Interviewer: Let's begin with the surface this binder covers. What does it look like?

Designer: It is a patch of strands and loops on a DUF6314 family protein from Frankiaceae. Much of it is greasy and aromatic, with polar and charged residues mixed in and around the edges. The binding calls here are read off predicted structures; nothing is measured.

Interviewer: Here are the two chains, the binder being a 63-residue minibinder.
The target: MTQPSEQAPSDGYAAAAFVRLEGTWVLHRTISGIGTMEGEAVFGKLPSGVLRYREEGNLHLHSGYSGPAFREYYYLLEGNFIRVTFADVPPGERTFVNLRPERGDGDTFAAGGVHHCGPDVHSATYHFADESLAIMVEVRGPETNYTVHSVLTRRSNPADCLSSARHREMRGRAA
The starting binder: MSPLERLLNLVKFIVRHSLPNEPHLKKVDEIMKNIDSMSDEELEKHAEELEKIKEEYYKKYGR

The two are predicted to dock like this:
């Protein structure tokens, strides 16, 4: 009836979601009313077991301005939580959100968290699937109302990578 | 450093740190929309505005 060995302790879902993060992902992001970003995201395991998240890509604004953008976070497995912290300080010191993943349909997990940044409230939702990670952040404040939707998909084919070391077409864009 | 170079470096900083500064991306977008028509005085004014944003970022996230 009940499988006693499959009853996860309170931290089983977080660990299951966490272990699936490591690796390289193709990133696509939409920032409503502002622009888009496309690039690559990497969760790299540090000796401590912390995952260092680094995304790199190009942000494209509605004005036509385009430029490189980089973000780093640390992901820490803490019992039944995944703590996401800002990377401008050591891991664990400045929290963005605490996630408590719960089992979704099939072999998926979902979690939400809230971050207060001055007058602004960031409401984040994470969906962990085997081949994708979706993150929706709604930002609300006195002068702020937008949504950030990020989709990460596993890189299973290096030829599909948005970042390319050999950009032969880029020589022709010199002013 | 010219006023244009200073402003563009600050735009690059804001874009680089997009997640914590996403509300400021709209300001950057408007600056870039009009930048070719700005006087040196206007460029310096916007650079001062973005410098304050950069300083605020470091106060919140750079410690």
């Amino acid at each position: 009836m009940t499988q006693p060995s499959e009853q996860a302790p309170s931290d089983g879902y977080a660990a299951a979601a966490f272990v699936r993060l490591e690796g390289t992902w193709v990133l696509h992001r939409t920032i409503s009313g502002i622009g888009t970003m496309e690039g690559e995201a990497v969760f790299g395991k540090l000796p401590s077991g912390v995952l260092r998240y680094r995304e790199e890509g190009n942000l494209h604004l509605h004005s036509g301005y385009s430029g490189p953008a980089f973000r780093e976070y640390y992901y820490l497995l803490e019992g039944n939580f995944i703590r996401v912290t800002f990377a401008d300080v050591p891991p664990g010191e400045r929290t963005f959100v605490n996630l408590r993943p719960e089992r979704g349909d099939g072999d998926t997990f979902a979690a939400g968290g809230v971050h207060h940044c001055g007058p602004d409230v960031h409401s984040a939702t994470y969906h962990f699937a085997d081949e994708s990670l979706a993150i929706m952040v709604e930002v609300r404040g006195p002068e702020t109302n937008y949504t950030v939707h990020s989709v990460l998909t596993r890189r299973s084919n290096p030829a599909d990578c948005l970042s390319s070391a050999r950009h032969r077409e880029m020589r022709g864009r010199a002013a | 450093m010219s006023p244009l170079e200073r402003l563009l470096n600050l735009v690059k900083f804001i874009v680089r740190h997009s997640l914590p500064n996403e509300p400021h991306l709209k300001k950057v977008d408007e600056i870039m929309k009009n930048i070719d028509s700005m006087s040196d005085e206007e460029l310096e004014k916007h650079a001062e505005e973005l410098e304050k944003i950069k300083e605020e970022y470091y106060k919140k996230y750079g410690r």
The first round pairs two mutations on binder helix 2, L25→A and M32→I. L25 sits against target I34 and L59, and M32 against target Y65. Is predicted binding lost with L25→A and M32→I?

Designer: Yes, predicted binding declines, and by a wide margin. Neither new residue has a dependable modelled position. Alanine is much smaller than leucine, so a greasy contact has probably been hollowed out, though the pair can't be split. The start remains the running best.

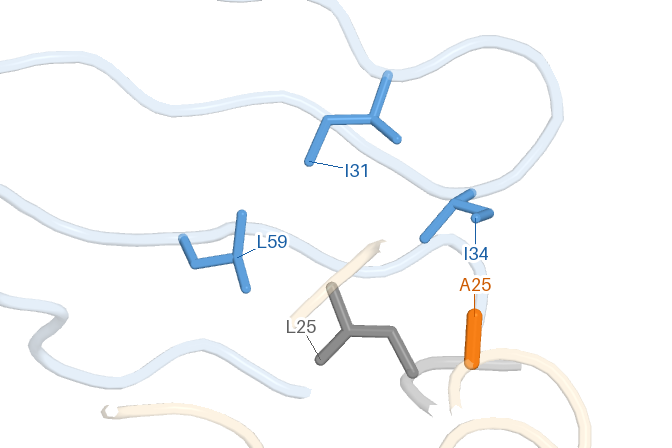
L25→A, laid onto the earlier design's pose, near target I31, I34 and L59; old side chain gray, new one orange, target residues blue. These views use one predicted model apiece and draw its polar contacts as dashes; the description keeps to bonds found in a majority of the models.

Interviewer: Next is E22→L, at the start of helix 2, where the glutamate rests on target Y146. Choose one label for its predicted effect: beneficial, detrimental or neutral.

Designer: Beneficial, on prediction. L22 keeps Y146 and adds target I31. Elsewhere, binder H17 now meets target F70, while binder R16 comes near the like-charged target R54. Trading a charge for a greasy side chain probably suits these neighbors. E22→L is carried forward.

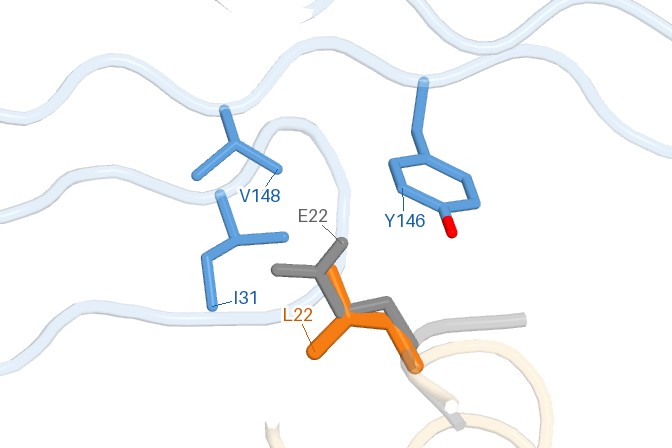
E22→L beside target I31, Y146 and V148.

Interviewer: Now D29→E, further along helix 2. D29 touches target L61, H62 and S63, and its side chain hydrogen-bonds to S63's side chain and backbone. How should this variant fare against the running best?

Designer: Much worse, by prediction. E29's side chain still bonds to the backbone of target H62 and S63, but the contact with L61 and the bond to S63's side chain are gone. The charge is unchanged, so the extra length is the likely problem. D29 stays.

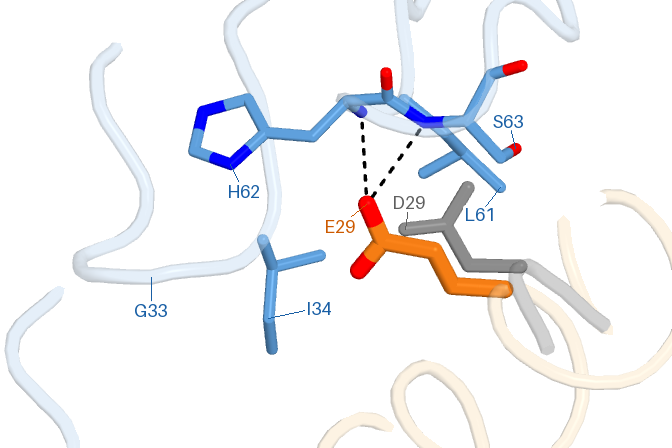
D29→E near target G33, I34, L61, H62 and S63.

Interviewer: This round has H17→V, at the end of helix 1, and P20→A, in the loop after it. H17 lies on target F70; P20 only grazes target R71. Describe the predicted binding consequence.

Designer: None. V17 has a thinner contact with F70, and A20 grazes R71 just as the proline did. Both sites are perhaps too marginal for these swaps to matter. The running best is unchanged.

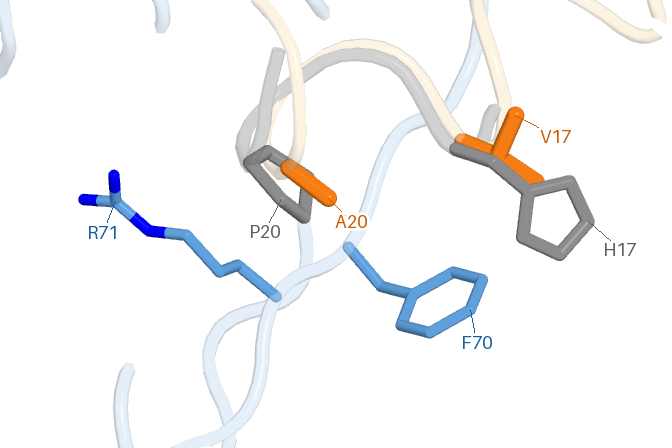
H17→V and P20→A near target F70 and R71.

Interviewer: Then V28→L on helix 2 with Y61→F on helix 3. V28 skims target L61, and Y61 lies against target D88. What does the pair do to the predicted strength of the complex?

Designer: It weakens it. Both new residues keep the old contacts, but binder L19 lets go of target R71. That loss may contribute; the contacts don't show which mutation is responsible. Neither is kept.

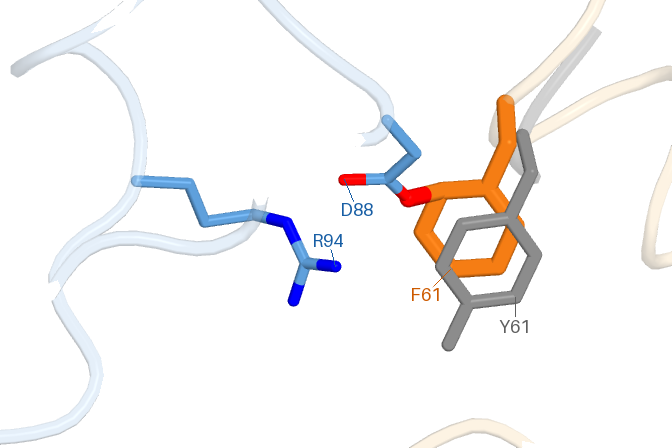
Y61→F near target D88 and R94.

Interviewer: Next, L22→F with V28→I, both on helix 2. L22 touches target I31 and Y146, and V28 skims target L61. Is this variant predicted to bind the target less well than the running best?

Designer: Yes, its predicted binding is weaker. F22 even adds target V148 to its contacts, and I28 behaves like the valine. The contacts don't explain the drop; phenylalanine's bulk is one possible cause. L22 and V28 stay.

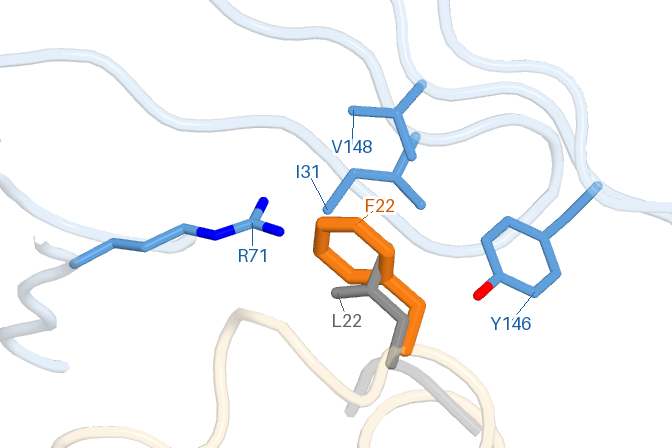
L22→F near target I31, R71, Y146 and V148.

Interviewer: K26→W and D29→N come together on helix 2. K26 lies along target I34; D29 has its contacts with L61 and H62 and its bonds to S63. Is predicted binding lost?

Designer: No, it's gained. W26 spans target I34 and Y146. N29 keeps both side-chain bonds to S63 and touches I34, but gives up L61 and H62. The broad aromatic ring plausibly helps on this greasy stretch, though the pair isn't separated. Both mutations are carried forward.

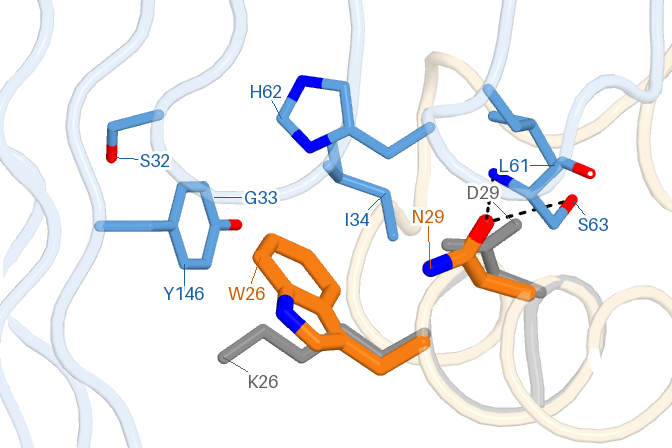
K26→W and D29→N near target S32, G33, I34, L61, H62, S63 and Y146.

Interviewer: Now M32→Q on helix 2 and Y61→H on helix 3. M32 covers target Y65, and Y61 lies against target D88. Beneficial, detrimental or neutral, as predicted?

Designer: Detrimental, strongly so in the prediction. Yet Q32 still touches Y65 and H61 still touches D88, so the contacts don't explain the fall. Both old residues return.

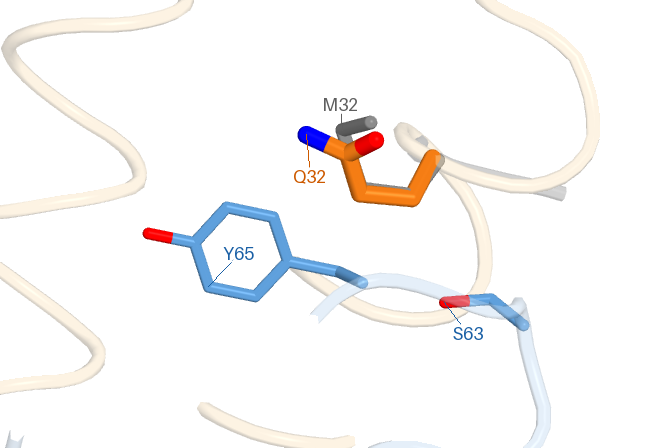
M32→Q near target S63 and Y65.

Interviewer: V15→H on helix 1 joins W26→T on helix 2. V15 fills in against target L59 and Y65, while W26 touches I34 and Y146. How is this variant expected to fare?

Designer: Far worse than the running best, by prediction. Neither H15 nor T26 can be placed reliably in the model. Both swaps put a more polar side chain against greasy neighbors, a likely cost, but blame can't be divided. V15 and W26 stay.

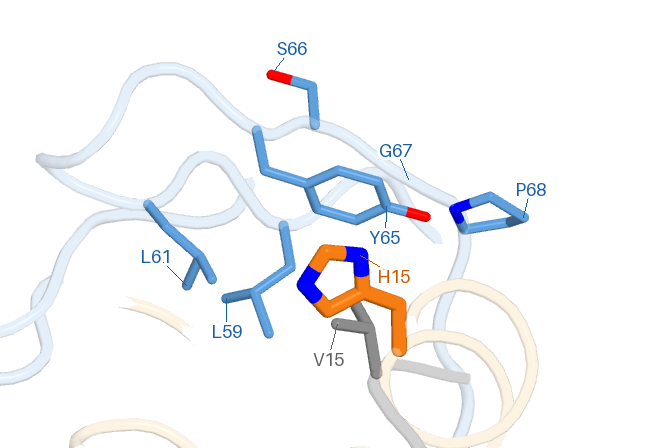
V15→H, laid onto the earlier design's pose, near target L59, L61, Y65, S66, G67 and P68.

Interviewer: The next pair is K12→F on helix 1 and L25→N on helix 2. K12 brushes target Y65; L25 sits among target I34, L59 and L61. A verdict on the predicted consequence?

Designer: Decline, and a large one. The model gives neither F12 nor N25 a trustworthy position. A polar amide probably fits badly among those three greasy residues, but K12→F may share the blame. Neither is adopted.

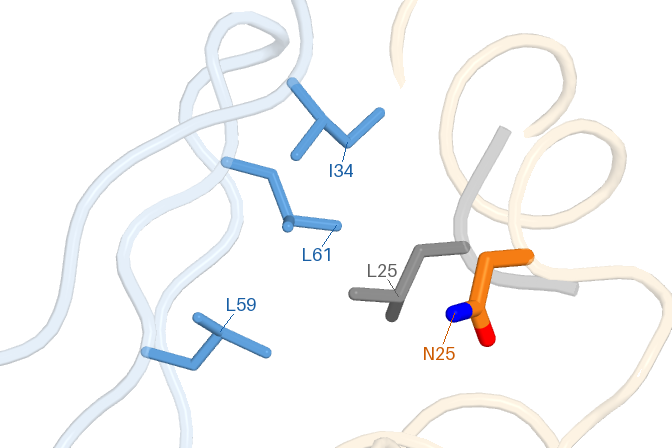
L25→N, laid onto the earlier design's pose, near target I34, L59 and L61.

Interviewer: V15→L on helix 1 comes with L19→F in the loop. V15 touches target L59 and Y65; L19 touches M37, A69, F70 and R71. What does this do to the predicted strength of the complex?

Designer: It lowers it greatly. L15 keeps both contacts, but the binder shifts and F19 only skims target R71 and F86. Binder R16 leaves F70 and L22 leaves I31. A new salt bridge from binder K60 to target D88 doesn't rescue it. The larger ring may not fit L19's place. The running best stands.

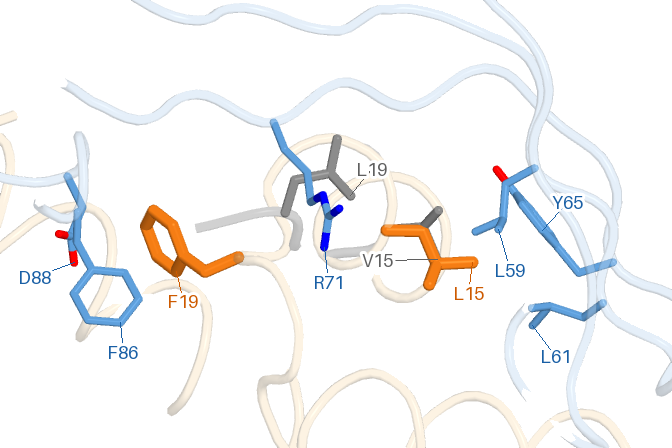
V15→L and L19→F, with the old binder laid onto the new pose, near target L59, L61, Y65, R71, F86 and D88.

Interviewer: L25→D comes alone, with L25 still among target I34, L59 and L61. Is its predicted binding weaker than the running best's?

Designer: Yes, far weaker in the prediction, and D25 has no reliable modelled position. With no partner mutation, this isolates the site: a negative charge is presumably costly in greasy surroundings. L25 stays.

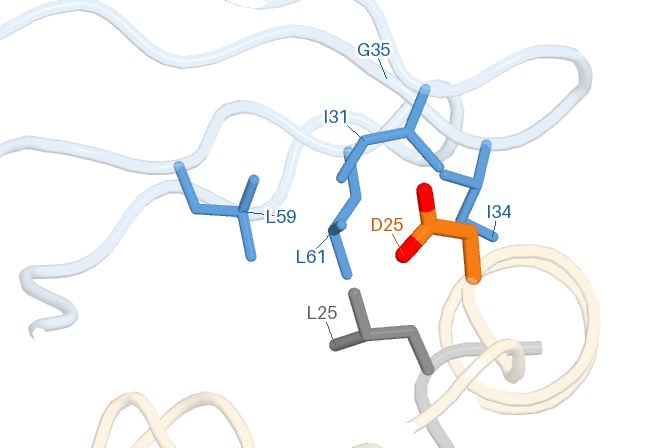
L25→D, laid onto the earlier design's pose, near target I31, I34, G35, L59 and L61.

Interviewer: Now P23→K and N29→D, both on helix 2. P23 just reaches target Y146; N29 touches I34 and S63 and bonds to S63. Is predicted binding lost?

Designer: No, it's gained. K23 forms a salt bridge with target D120, an opposite charge. D29 keeps N29's contacts and bonds and regains L61 and H62. The backbones of binder L19 and L22 now hydrogen-bond to target R71 and Y146, although L25 loosens and Y61 leaves D88. The new charge pairing may help, but the gain belongs to the pair. Both are carried forward.

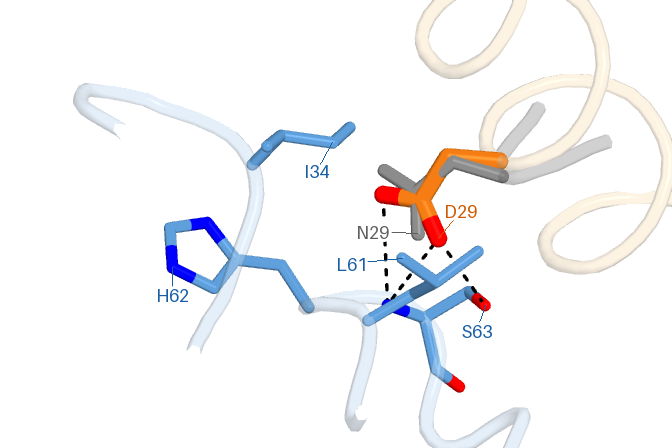
N29→D near target I34, L61, H62 and S63.

Interviewer: L19→I in the loop is paired with L25→F on helix 2. L19 touches target M37, A69, F70 and R71, with a backbone bond to R71; L25 now only skims I34, L59 and L61. Which label does the prediction give: beneficial, detrimental or neutral?

Designer: Detrimental, by a wide margin. F25 gains firm contact with target I31, L59 and L61, but I19 has no lasting contact with the target. Losing the loop's grip probably outweighs what the ring gains. Neither mutation is kept.

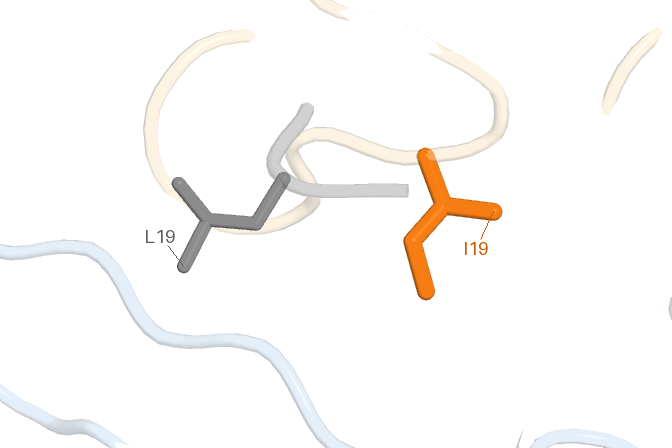
L19→I, with the old binder laid onto the new pose and no target residue close enough to be drawn.

Interviewer: N21→L in the loop comes with K60→W on helix 3. N21 grazes target C117 and Y146, and K60's backbone hydrogen-bonds to target R94. How is the variant expected to fare?

Designer: Much worse than the running best, by prediction. L21 finds no lasting contact, and W60 merely brushes target D88, without the bond to R94. Binder L19 also lets go of M37, A69 and F70, a probable part of the loss. N21 and K60 stay.

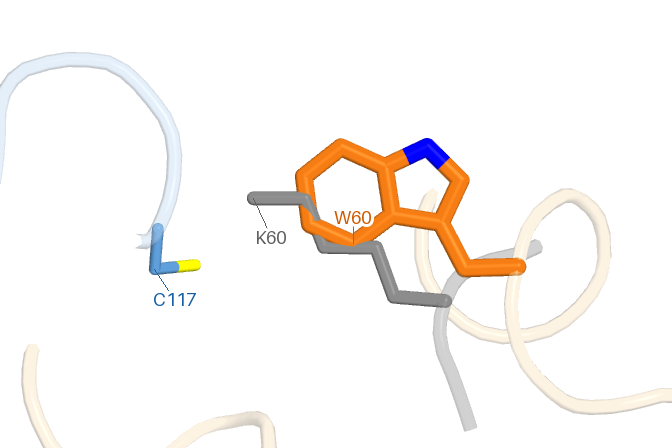
K60→W, with target C117 drawn.

Interviewer: R16→N on helix 1 joins K33→R on helix 2. R16 touches target F70, pairs with it backbone to backbone, and sits near like-charged R54. K33 skims target S63. A verdict on the predicted consequence?

Designer: Decline, a steep one. N16 still touches F70 and its side chain bonds to the backbone of target P68, but the backbone pairing with F70 is lost. R33 acts like the lysine. Binder H17 and L19 also lose contacts, so removing the clash of charges near R54 isn't enough. The old pair stays.

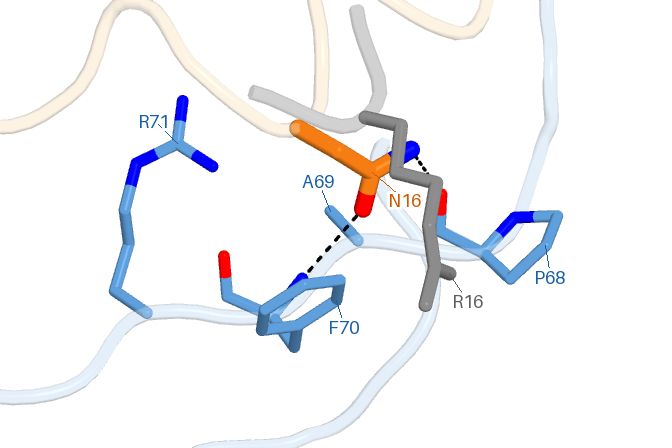
R16→N near target P68, A69, F70 and R71.

Interviewer: W26→N and D29→Q share helix 2. W26 touches target G33, I34 and Y146; D29 touches I34, L61, H62 and S63 and bonds to S63. What happens to the predicted strength?

Designer: It drops. N26 only skims G33 and I34 and loses Y146. Q29's side chain bonds to the backbones of target G33, H62 and S63, but no longer to S63's side chain. The smaller, polar N26 probably covers the greasy patch less well, though Q29 may contribute. W26 and D29 stay.

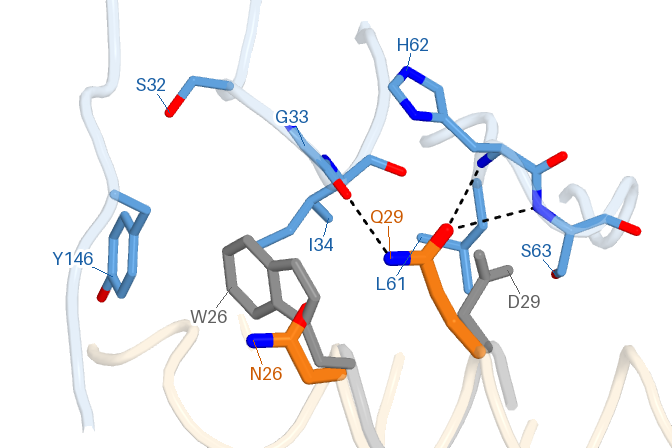
W26→N and D29→Q near target S32, G33, I34, L61, H62, S63 and Y146.

Interviewer: M32→V comes alone, with M32 resting on target Y65. Is the variant predicted to bind less well than the running best?

Designer: No, its predicted binding is comparable. V32 keeps Y65 and also touches S63. One greasy side chain seems able to stand in for another here. With no gain, M32 remains.

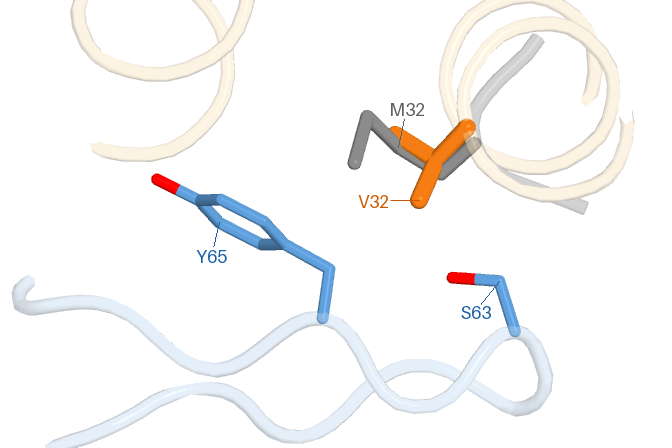
M32→V near target S63 and Y65.

Interviewer: V15→A on helix 1 comes with L22→F on helix 2. V15 touches target L59 and Y65; L22 touches I31 and Y146, with a backbone bond to Y146. Is predicted binding lost?

Designer: Yes, it declines sharply. A15 keeps Y65 but loses L59. F22 spreads over R29, I31, R71, Y146 and V148, while binder L19 drops M37, A69 and F70. The smaller alanine probably leaves a gap, but the two effects are not separated. The running best is unchanged.

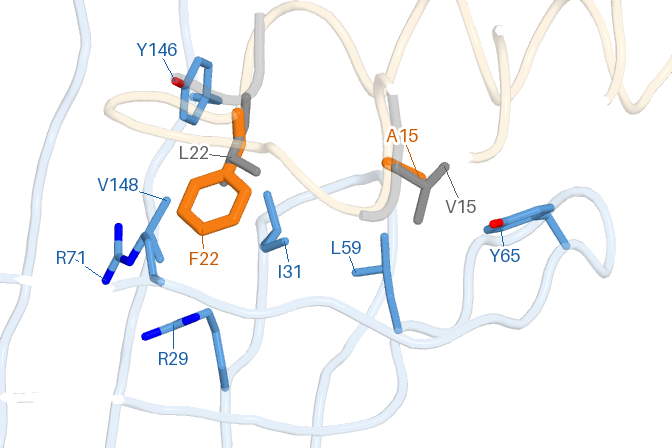
V15→A and L22→F near target R29, I31, L59, Y65, R71, Y146 and V148.

Interviewer: So which design stands as the overall best?

Designer: The one carrying E22→L, K26→W and P23→K, with D29 back to its original aspartate. It is predicted to bind far better than the start.
The best design: MSPLERLLNLVKFIVRHSLPNLKHLWKVDEIMKNIDSMSDEELEKHAEELEKIKEEYYKKYGR

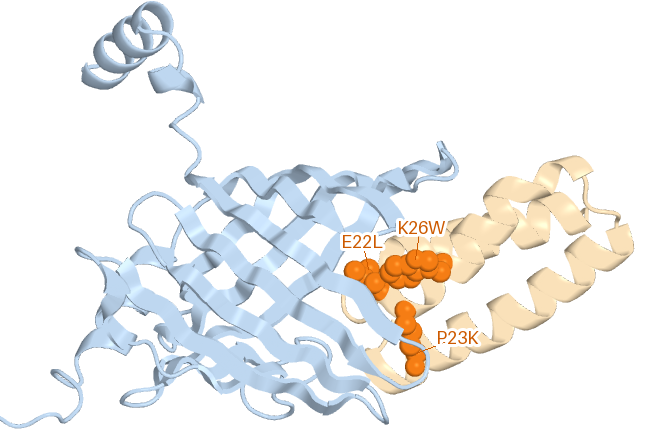
The whole final complex, target pale blue and binder pale orange, with the side chains that differ from the start as orange spheres.

Interviewer: What, then, does this target want from a binder?

Designer: The predictions favor a greasy core on the binder. L25 should stay leucine: aspartate alone is predicted to be very costly, and alanine, asparagine and phenylalanine all appear in losing pairs. V15 looks best left as valine, since histidine, leucine and alanine also sit in losing pairs. Position 22 favors leucine over glutamate, with phenylalanine doubtful. Position 32 accepts methionine or valine, while glutamine is suspect.

Interviewer: And around that core?

Designer: Position 26 seems to want a broad aromatic, tryptophan, facing target I34 and Y146. Position 29 wants a short polar side chain that bonds to target S63; aspartate and asparagine both appear in gains, and glutamate is predicted to be too long. Lysine at 23 can pair with target D120, though its own share of the gain is unproven. In the loop, L19 is best left alone, and R16 and K60 probably are too, for their backbone bonds to F70 and R94. Above all, the predictions favor keeping charge out of the greasy pocket around L25, and not trading contacts at L19 for bulk elsewhere.